# Substitutions in a minibinder against a tick Roadblock/LAMTOR2 protein

The target is a Roadblock/LAMTOR2 domain-containing protein from Ixodidae.

Target sequence: MSVYFYPDPYHWNVNNMADELKKHLIQLISRVPGLQAIVFTDRDGVPLIKAATDSAPEHALRPGFLATVGMAMSQGNKLGLGKCNKMVSSYSNYQVVSFNRHPVTITLVASSSANTGMILNLEEELNTVSQTLRSVVEAS

Starting binder: MGEGTVWVEVLENGKLKITIEFTYPEDEKKEVVKALKELVKKNPNVRKVTIKKDGGILTVKVTLEVEVPDD

Predicted starting complex, target first:
Amino acid sequence: MSVYFYPDPYHWNVNNMADELKKHLIQLISRVPGLQAIVFTDRDGVPLIKAATDSAPEHALRPGFLATVGMAMSQGNKLGLGKCNKMVSSYSNYQVVSFNRHPVTITLVASSSANTGMILNLEEELNTVSQTLRSVVEAS
Amino acid sequence: MGEGTVWVEVLENGKLKITIEFTYPEDEKKEVVKALKELVKKNPNVRKVTIKKDGGILTVKVTLEVEVPDD
């Protein structure tokens, strides 16, 4: 399992933030069988932190794919019925769950057999991480 | 105002089936139905709307089909 910080770990290691985030993400991925990756991006799909197992599909982690997530949420927001802040995408071999926590988007990639409910239950813990990242992103 | 979840399925014809699910308290039913009628008038790509009631919660699903913007 690998955890990548962009542009590098030194940028994120103020007050030991990178080490704490790494440990937390490793624990979250281990909690859900079949969870393959957790990616935090900015609103344009640019990676901030990526935690991935060796089984994570590379195409699901590309910025073009992640931008499609934003388009689908935009369709929901245009309905005028409320705000869409989470998305579940189902594919043949994997599923993708996304949480919008402006200015950070959280994307989780899991095998298609993983329990979607368990993935969705990670939302509150991942929101804590996104709040930490929001402070750093806005300071830049 | 409800919180929405988006469900996406890739169809064989290259389109996306997008289902947006909102939940509301049951006592908001009249306002929700009114909003859905306006939504259908304004959004011709809406294919289906369903409302389900369970345990004091209204679940609304709106289904639309859109073109995939990029490969």

Every structure and binding outcome here comes from computation, not measurement.

## 1. Binder positions 4 and 20

This mutant has isoleucine in place of Gly4 and phenylalanine in place of Ile20. The starting design, which serves as the reference, has no reliable docked position, so neither original residue has known contacts. When these substitutions are applied, contact with the target should weaken. The mutant also lacks a credible pose, leaving the decline unexplained, and is dropped.

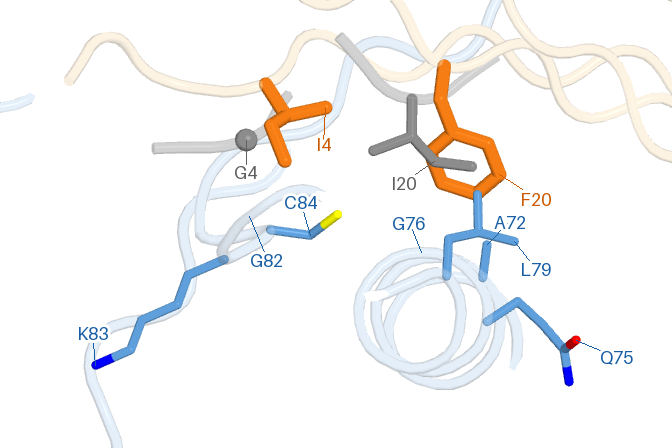
Phenylalanine in place of Ile20 and isoleucine in place of Gly4 near the target's Gly76, Leu79 and Lys83, with old side chains gray, new ones orange and target residues blue. In every panel, a dashed line is a polar contact in that particular model; a bond that most other predictions lack is treated as absent in the text.

## 2. Binder positions 1, 3 and 10

Glutamate goes in place of Met1, methionine in place of Glu3 and proline in place of Val10, all without assignable contacts. Relative to the reference, predicted binding is about unchanged. Docking remains uncertain, and the starting design stays the reference.

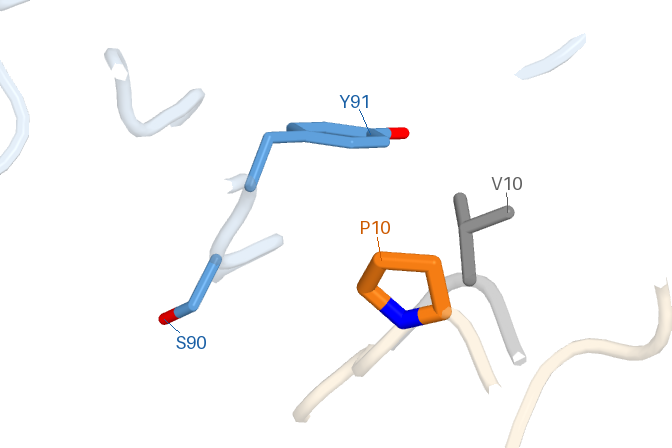
Proline in place of Val10, with the target's Ser90 and Tyr91.

## 3. Binder positions 7 and 20

Phenylalanine goes in place of Trp7 on the first strand and valine in place of Ile20 on the second; neither original has known partners. Where these substitutions are made, predicted affinity climbs. A pose emerges, with Phe7 against the target's strand residue Val88 and Val20 against its helical Gly76 and Leu79. Smaller hydrophobic side chains may let the surfaces meet, though neither can be credited alone. This mutant becomes the reference.

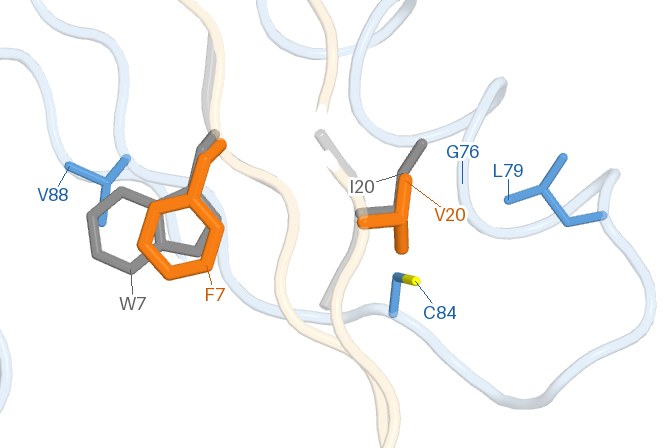
Valine in place of Ile20 and phenylalanine in place of Trp7, with the target's Gly76, Leu79 and Val88.

## 4. Binder positions 20 and 24

This mutant has alanine in place of Val20, which meets the target's Gly76 and Leu79, and asparagine in place of Tyr24, which hydrogen-bonds to the target's Leu81 backbone. For binding, the pair is predicted to be detrimental. Both new residues only graze those partners and the hydrogen bond disappears, although binder Val6 gains the target's Ala72. The replacements are probably too short, and neither is kept.

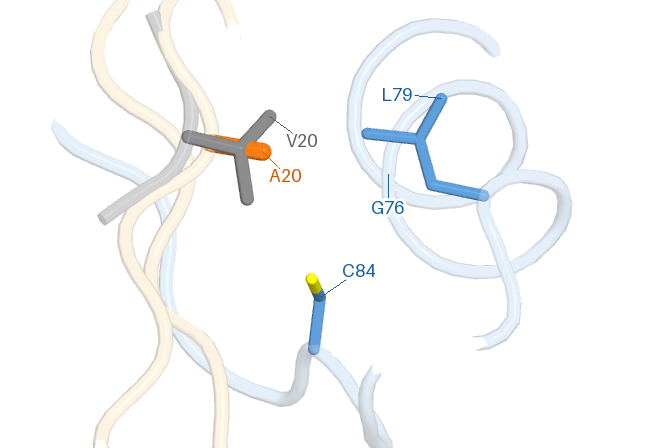
Alanine in place of Val20, with the target's Gly76 and Leu79.

## 5. Binder positions 22 and 64

Histidine goes in place of Phe22, which covers the target's Leu79, Leu81, Gly82 and Cys84, and methionine in place of Leu64, which skims the target's Leu79. With these applied, contact with the target should weaken. His22 hydrogen-bonds to the target's Leu81 backbone but gives up Leu79 and Cys84, while Met64 reaches the target's Gln75 and Leu79. Binder Gly2 loses its backbone bond to the target's Lys83. A polar ring may suit this greasy patch poorly. The reference stands.

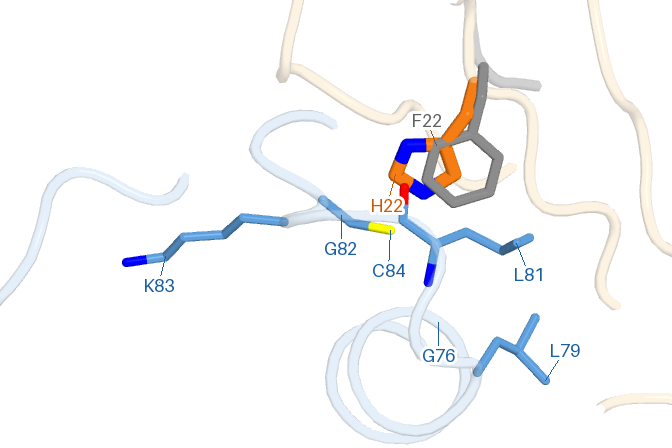
Histidine in place of Phe22, with the target's Leu79, Leu81, Gly82 and Cys84.

## 6. Binder positions 3 and 39

Lysine goes in place of Glu3, which brushes the target's Lys83, and valine in place of the helix residue Leu39, which rests on the target's Leu79 and Leu81. Compared with the reference, modelled binding stays about level. Both keep the same partners, suggesting that the charge at 3 matters little here and valine suffices at 39. The mutant is not adopted.

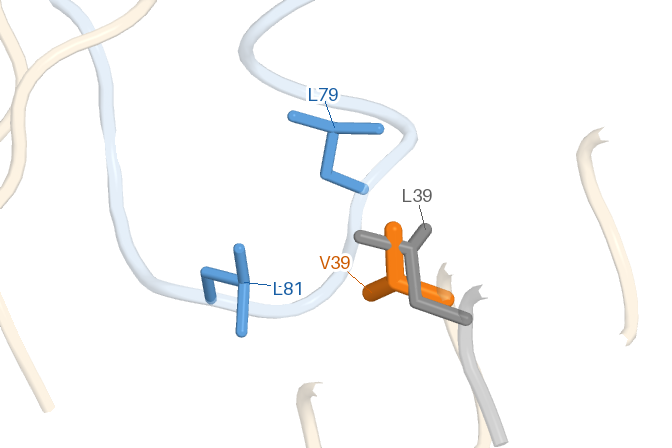
Valine in place of Leu39, with the target's Leu79 and Leu81.

## 7. Binder positions 18 and 39

This mutant has leucine in place of Ile18, which contacts the target's Gln75, and again valine in place of Leu39, beside the target's Leu79 and Leu81. With both made, computed affinity climbs. Leu18 adds the target's Ala72, as does binder Val6, and binder Val66 meets the target's Gln75. Val39 keeps its partners and featured in the neutral mutant 6, so the likelier cause is leucine's different branching fitting the target helix. Both substitutions enter the reference.

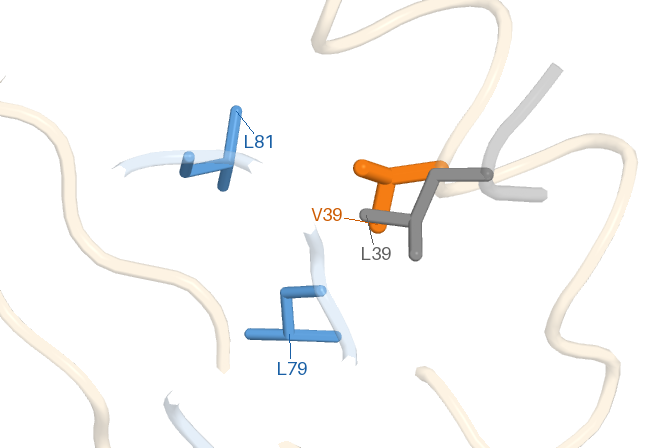
Valine in place of Leu39, beside the target's Leu79 and Leu81.

## 8. Binder positions 4 and 8

Alanine goes in place of Gly4, which is backbone-bonded to the target's Lys83, and isoleucine in place of Val8, which touches the target's Met87 and Ser89 and pairs with its Val88 and Ser90 backbone. As far as binding goes, the combination is expected to be detrimental. Ala4 adds the target's Cys84 and Ile8 its Ala72, but the Ser90 bond is lost and binder Phe22 leaves Cys84. Extra bulk may pry the paired strands apart. Neither is retained.

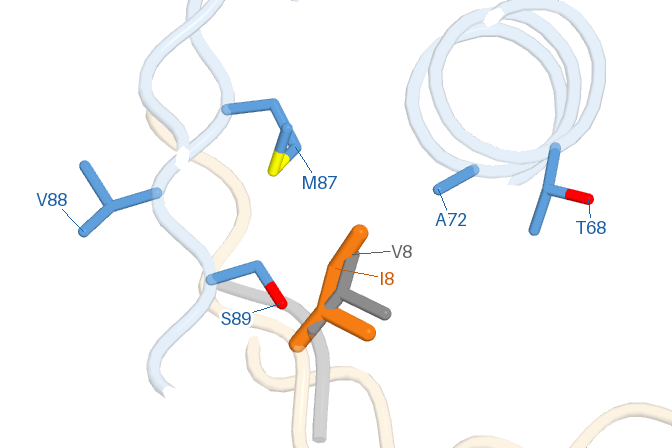
Isoleucine in place of Val8, with the target's Ala72, Met87, Val88 and Ser89.

## 9. Binder positions 2, 5 and 22

Alanine goes in place of Gly2, isoleucine in place of Thr5 and alanine in place of Phe22. The originals respectively bond to the target's Lys83 backbone, lie against its Lys86, and cover its Leu81, Gly82 and Cys84. When all are applied, contact should weaken. Positions 2 and 5 keep their partners, but Ala22 merely grazes the target's Leu81. Binder Val62 gains that leucine, while contacts with the target's Ala72 and Gly76 vanish. Losing the ring is the likeliest cause, and the reference stays.

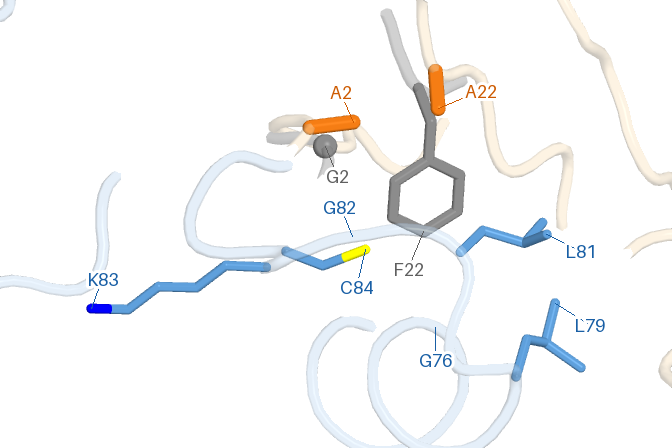
Alanine in place of Phe22 and of Gly2, with the target's Leu81, Gly82, Lys83 and Cys84.

## 10. Binder positions 10, 66 and 71

This mutant has proline in place of Val10, which touches the target's Tyr91, histidine in place of Val66, which touches its Met71 and Gln75, and asparagine in place of Asp71, which has no lasting contact. Relative to the reference, predicted binding improves. These positions keep their partners, but binder Leu18 gains the target's Met71 and binder Pro69 its Ala67 and Thr68. Closer seating along the target helix may explain the gain, with no substitution isolated. All three are carried forward.

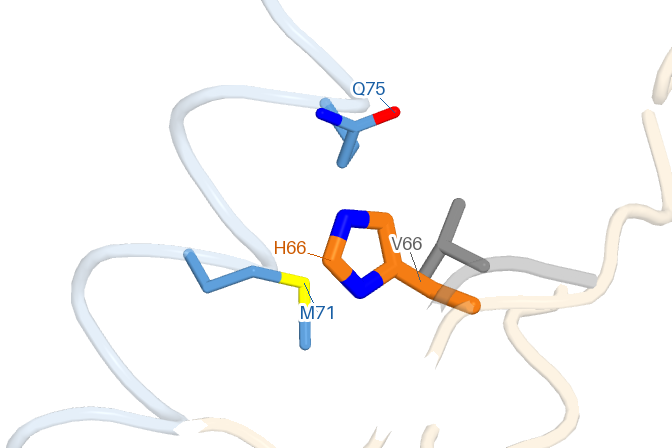
Histidine in place of Val66, with the target's Met71 and Gln75.

## 11. Binder positions 9 and 10

Lysine goes in place of Glu9, which skims the target's Ser90, and histidine in place of Pro10, which rests against its Tyr91. Where these are made, predicted affinity climbs. The partners are unchanged, so contacts do not explain the result, although replacing proline does restore a backbone NH to the strand. This mutant becomes the reference.

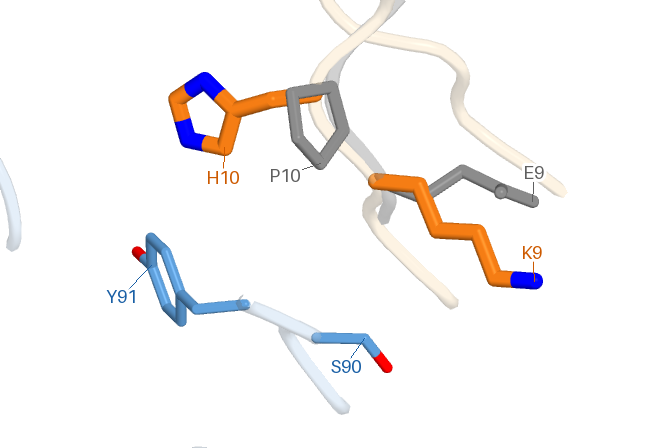
Histidine in place of Pro10 and lysine in place of Glu9, with the target's Ser90 and Tyr91.

## 12. Binder positions 1, 22 and 67

Glutamate goes in place of Met1, alanine in place of Phe22 and phenylalanine in place of Glu67. Phe22 covers the target's Leu81, Gly82 and Cys84, whereas Met1 and Glu67 only brush its Leu81 and Met71 respectively. For binding, the set is predicted to be severely detrimental. No reliable pose survives. Removing the ring is again suspect, though the other substitutions may contribute, and all are dropped.

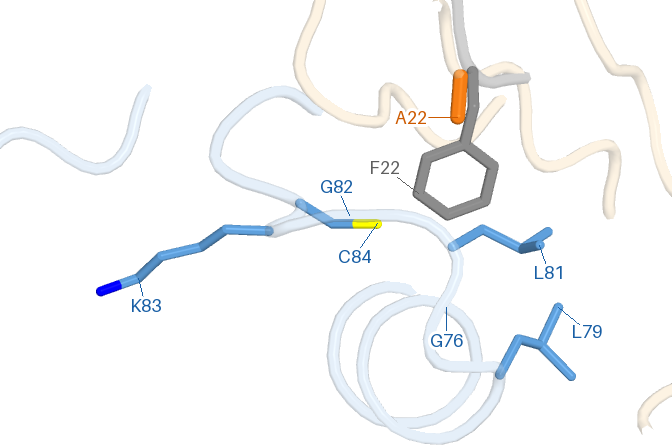
Alanine in place of Phe22, with the target's Leu81, Gly82 and Cys84.

## 13. Binder positions 22 and 66

This mutant has leucine in place of Phe22, over the target's Leu81, Gly82 and Cys84, and asparagine in place of His66, against its Met71 and Gln75. With these applied, contact should weaken. Leu22 misses the target's Cys84, and Asn66 trades its packing for a hydrogen bond to the target's Gln75. Contacts with the target's Ala67 and Ala72 also go, despite new ones to its Asn85 and Leu79. Both rings probably cover surface that smaller groups cannot. The reference stands.

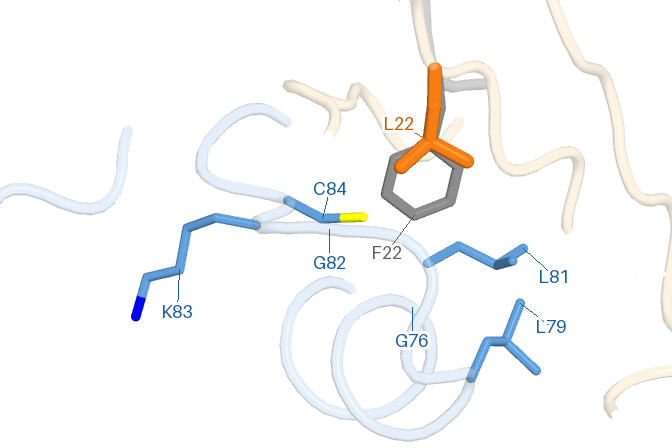
Leucine in place of Phe22, with the target's Leu81, Gly82 and Cys84.

## 14. Binder positions 1, 43 and 66

Phenylalanine goes in place of Met1, serine in place of Asn43 and asparagine in place of His66. The first two originals graze the target's Leu81 and Leu79 respectively; His66 meets its Met71 and Gln75. Against the reference, modelled binding deteriorates sharply. Phe1 settles onto the target's Leu81, Ser43 stays marginal, and binder His10 hydrogen-bonds to the target's Ser89 and Tyr91. Asn66 again bonds to Gln75 without packing, and binder Pro69 leaves the target's Ala67. The contacts hardly explain so large a fall. Nothing is kept.

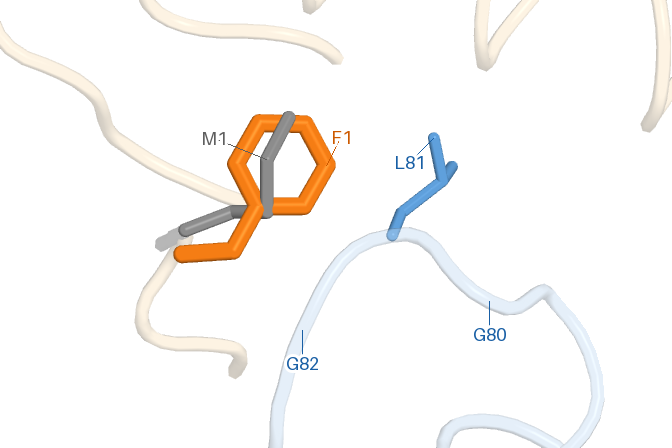
Phenylalanine in place of Met1, with the target's Gly80, Leu81 and Gly82.

## 15. Binder positions 16 and 62

Phenylalanine goes in place of both Leu16, which skims the target's Thr68 and Met71, and Val62, which touches its Leu79. Where these are made, computed affinity drops steeply. Phe16 finds no stable partner. Phe62 spans the target's Leu79 and Leu81, but binder Val20 loses Gly76 and Leu79, and binder Leu36 loses Leu81. The ring may crowd out its neighbors, and new hydrogen bonds from binder Gly4 and His10 apparently cannot compensate. The reference is unchanged.

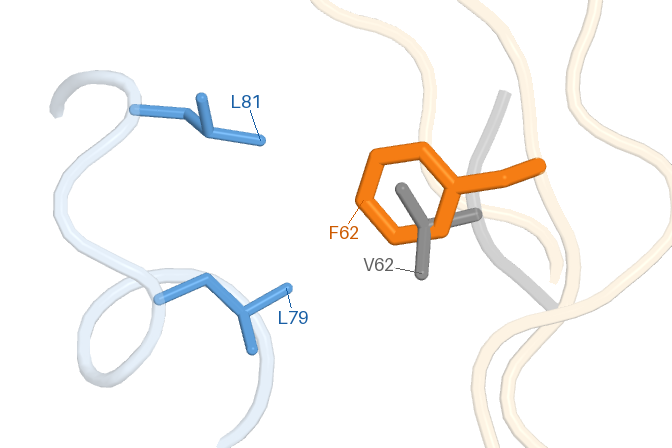
Phenylalanine in place of Val62, with the target's Leu79 and Leu81.

## 16. Binder positions 36 and 66

This mutant has arginine in place of Leu36, a helix residue against the target's Leu81, and asparagine in place of His66, against its Met71 and Gln75. As far as binding goes, the pair is expected to be detrimental. Arg36 makes no lasting contact and Asn66 only brushes the target's Gln75. Packing with the target's Ala67 and Ala72 is lost, although the binder's first strand gains contacts. Reduced nonpolar coverage at both sites is a plausible cause. Neither is adopted.

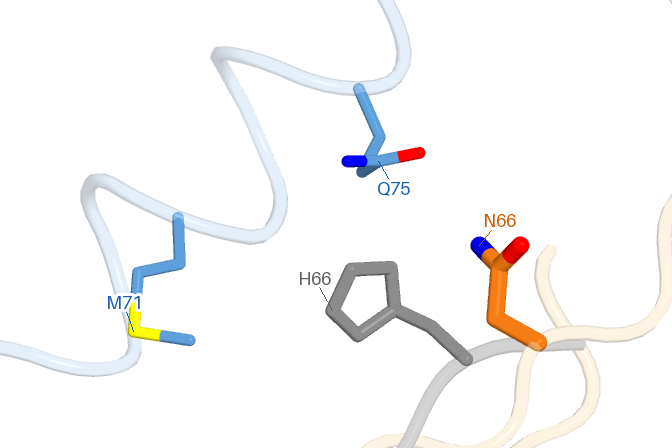
Asparagine in place of His66, with the target's Met71 and Gln75.

## 17. Binder positions 18 and 36

Aspartate goes in place of Leu18, which lies against the target's Ala72 and Gln75, and histidine in place of Leu36, against its Leu81. When these are applied, contact should weaken greatly. Asp18 disengages, His36 hardly reaches the target's Leu81, and the binder shifts, shedding contacts with the target's Met71, Ala72 and Gly76. Burying a carboxylate against this helix is probably costly, though both leucines are lost together. The reference stays.

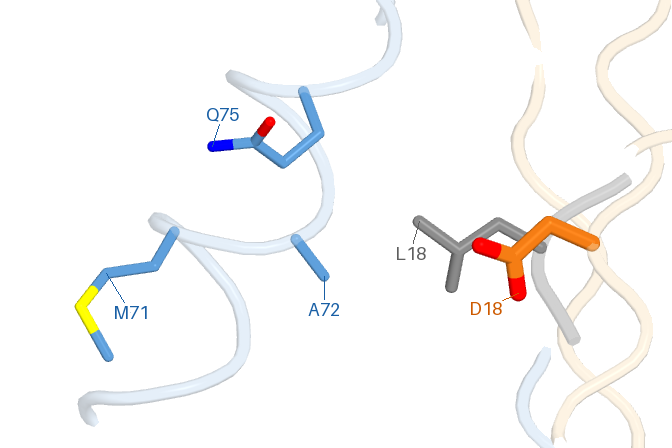
Aspartate in place of Leu18, with the target's Met71, Ala72 and Gln75.

## 18. Binder positions 3 and 8

Lysine goes in place of Glu3, which grazes the target's Lys83, and isoleucine in place of Val8, which touches its Met87 and Ser89 and backbone-pairs with its Val88 and Ser90. Relative to the reference, predicted binding deteriorates sharply. Lys3 remains peripheral. Ile8 again gains the target's Ala72 while losing the Ser90 bond, and binder Pro69 leaves the target's Ala67. Since Lys3 appeared tolerated in mutant 6, disturbed strand pairing is the likelier cause. Both are dropped.

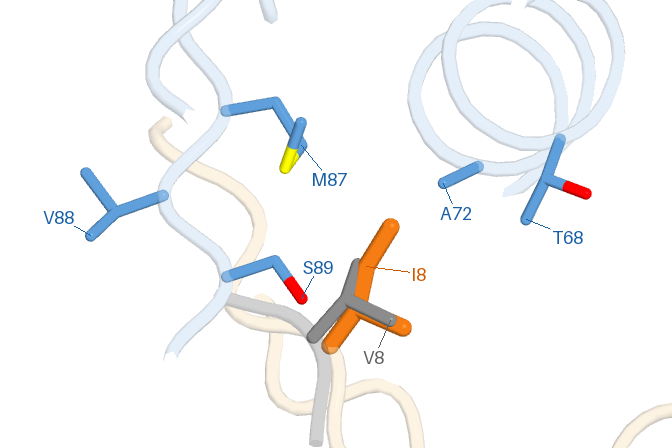
Isoleucine in place of Val8, beside the target's Ala72, Met87, Val88 and Ser89.

## What the predictions favor

The best design is mutant 11, with a confidently modelled interface and far better predicted binding than the start. It carries Phe7, Lys9, His10, Leu18, Val20, Val39, His66 and Asn71.

Final binder: MGEGTVFVKHLENGKLKLTVEFTYPEDEKKEVVKALKEVVKKNPNVRKVTIKKDGGILTVKVTLEHEVPDN

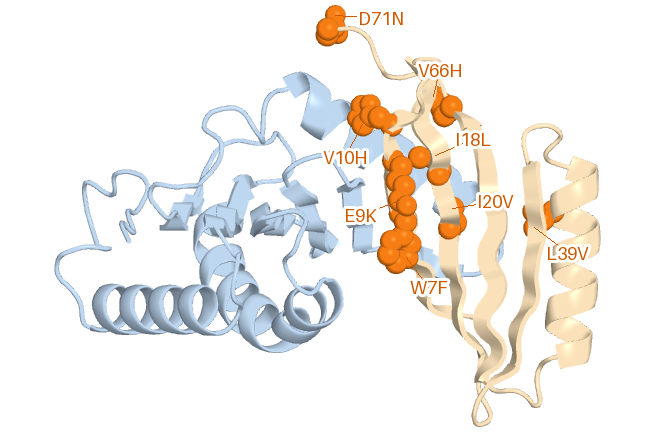
The final complex, with the target pale blue, the binder pale orange and side chains that differ from the start as orange spheres.

The predictions favor a binder strand paired along the target's own. Binder Gly2, Gly4, Val6 and Val8 supply backbone hydrogen bonds between the target's Leu81 and Ser90, while binder Phe7 covers the target's Val88 and His10 its Tyr91. Glycine at 4 and valine at 8 fare better than the larger residues tried.

Around the target's Leu79, Leu81 and Cys84, the models prefer phenylalanine at binder position 22, leucine at 36 and compact valines at 20 and 62, with valine sufficient at 39. Binder Tyr24 adds a hydrogen bond to the target's Leu81 backbone. Along the target's helix, they favor leucine at binder position 18, histidine at 66 and Pro69 close to the target's Ala67 and Thr68.

Though always tested alongside other substitutions, the choices to avoid appear to be smaller residues at binder position 22, alanine or phenylalanine at 20, polar or charged groups at 18 and 36, added bulk at 8 and 62, and asparagine at 66. In these models, an extra hydrogen bond does not make up for lost hydrophobic packing.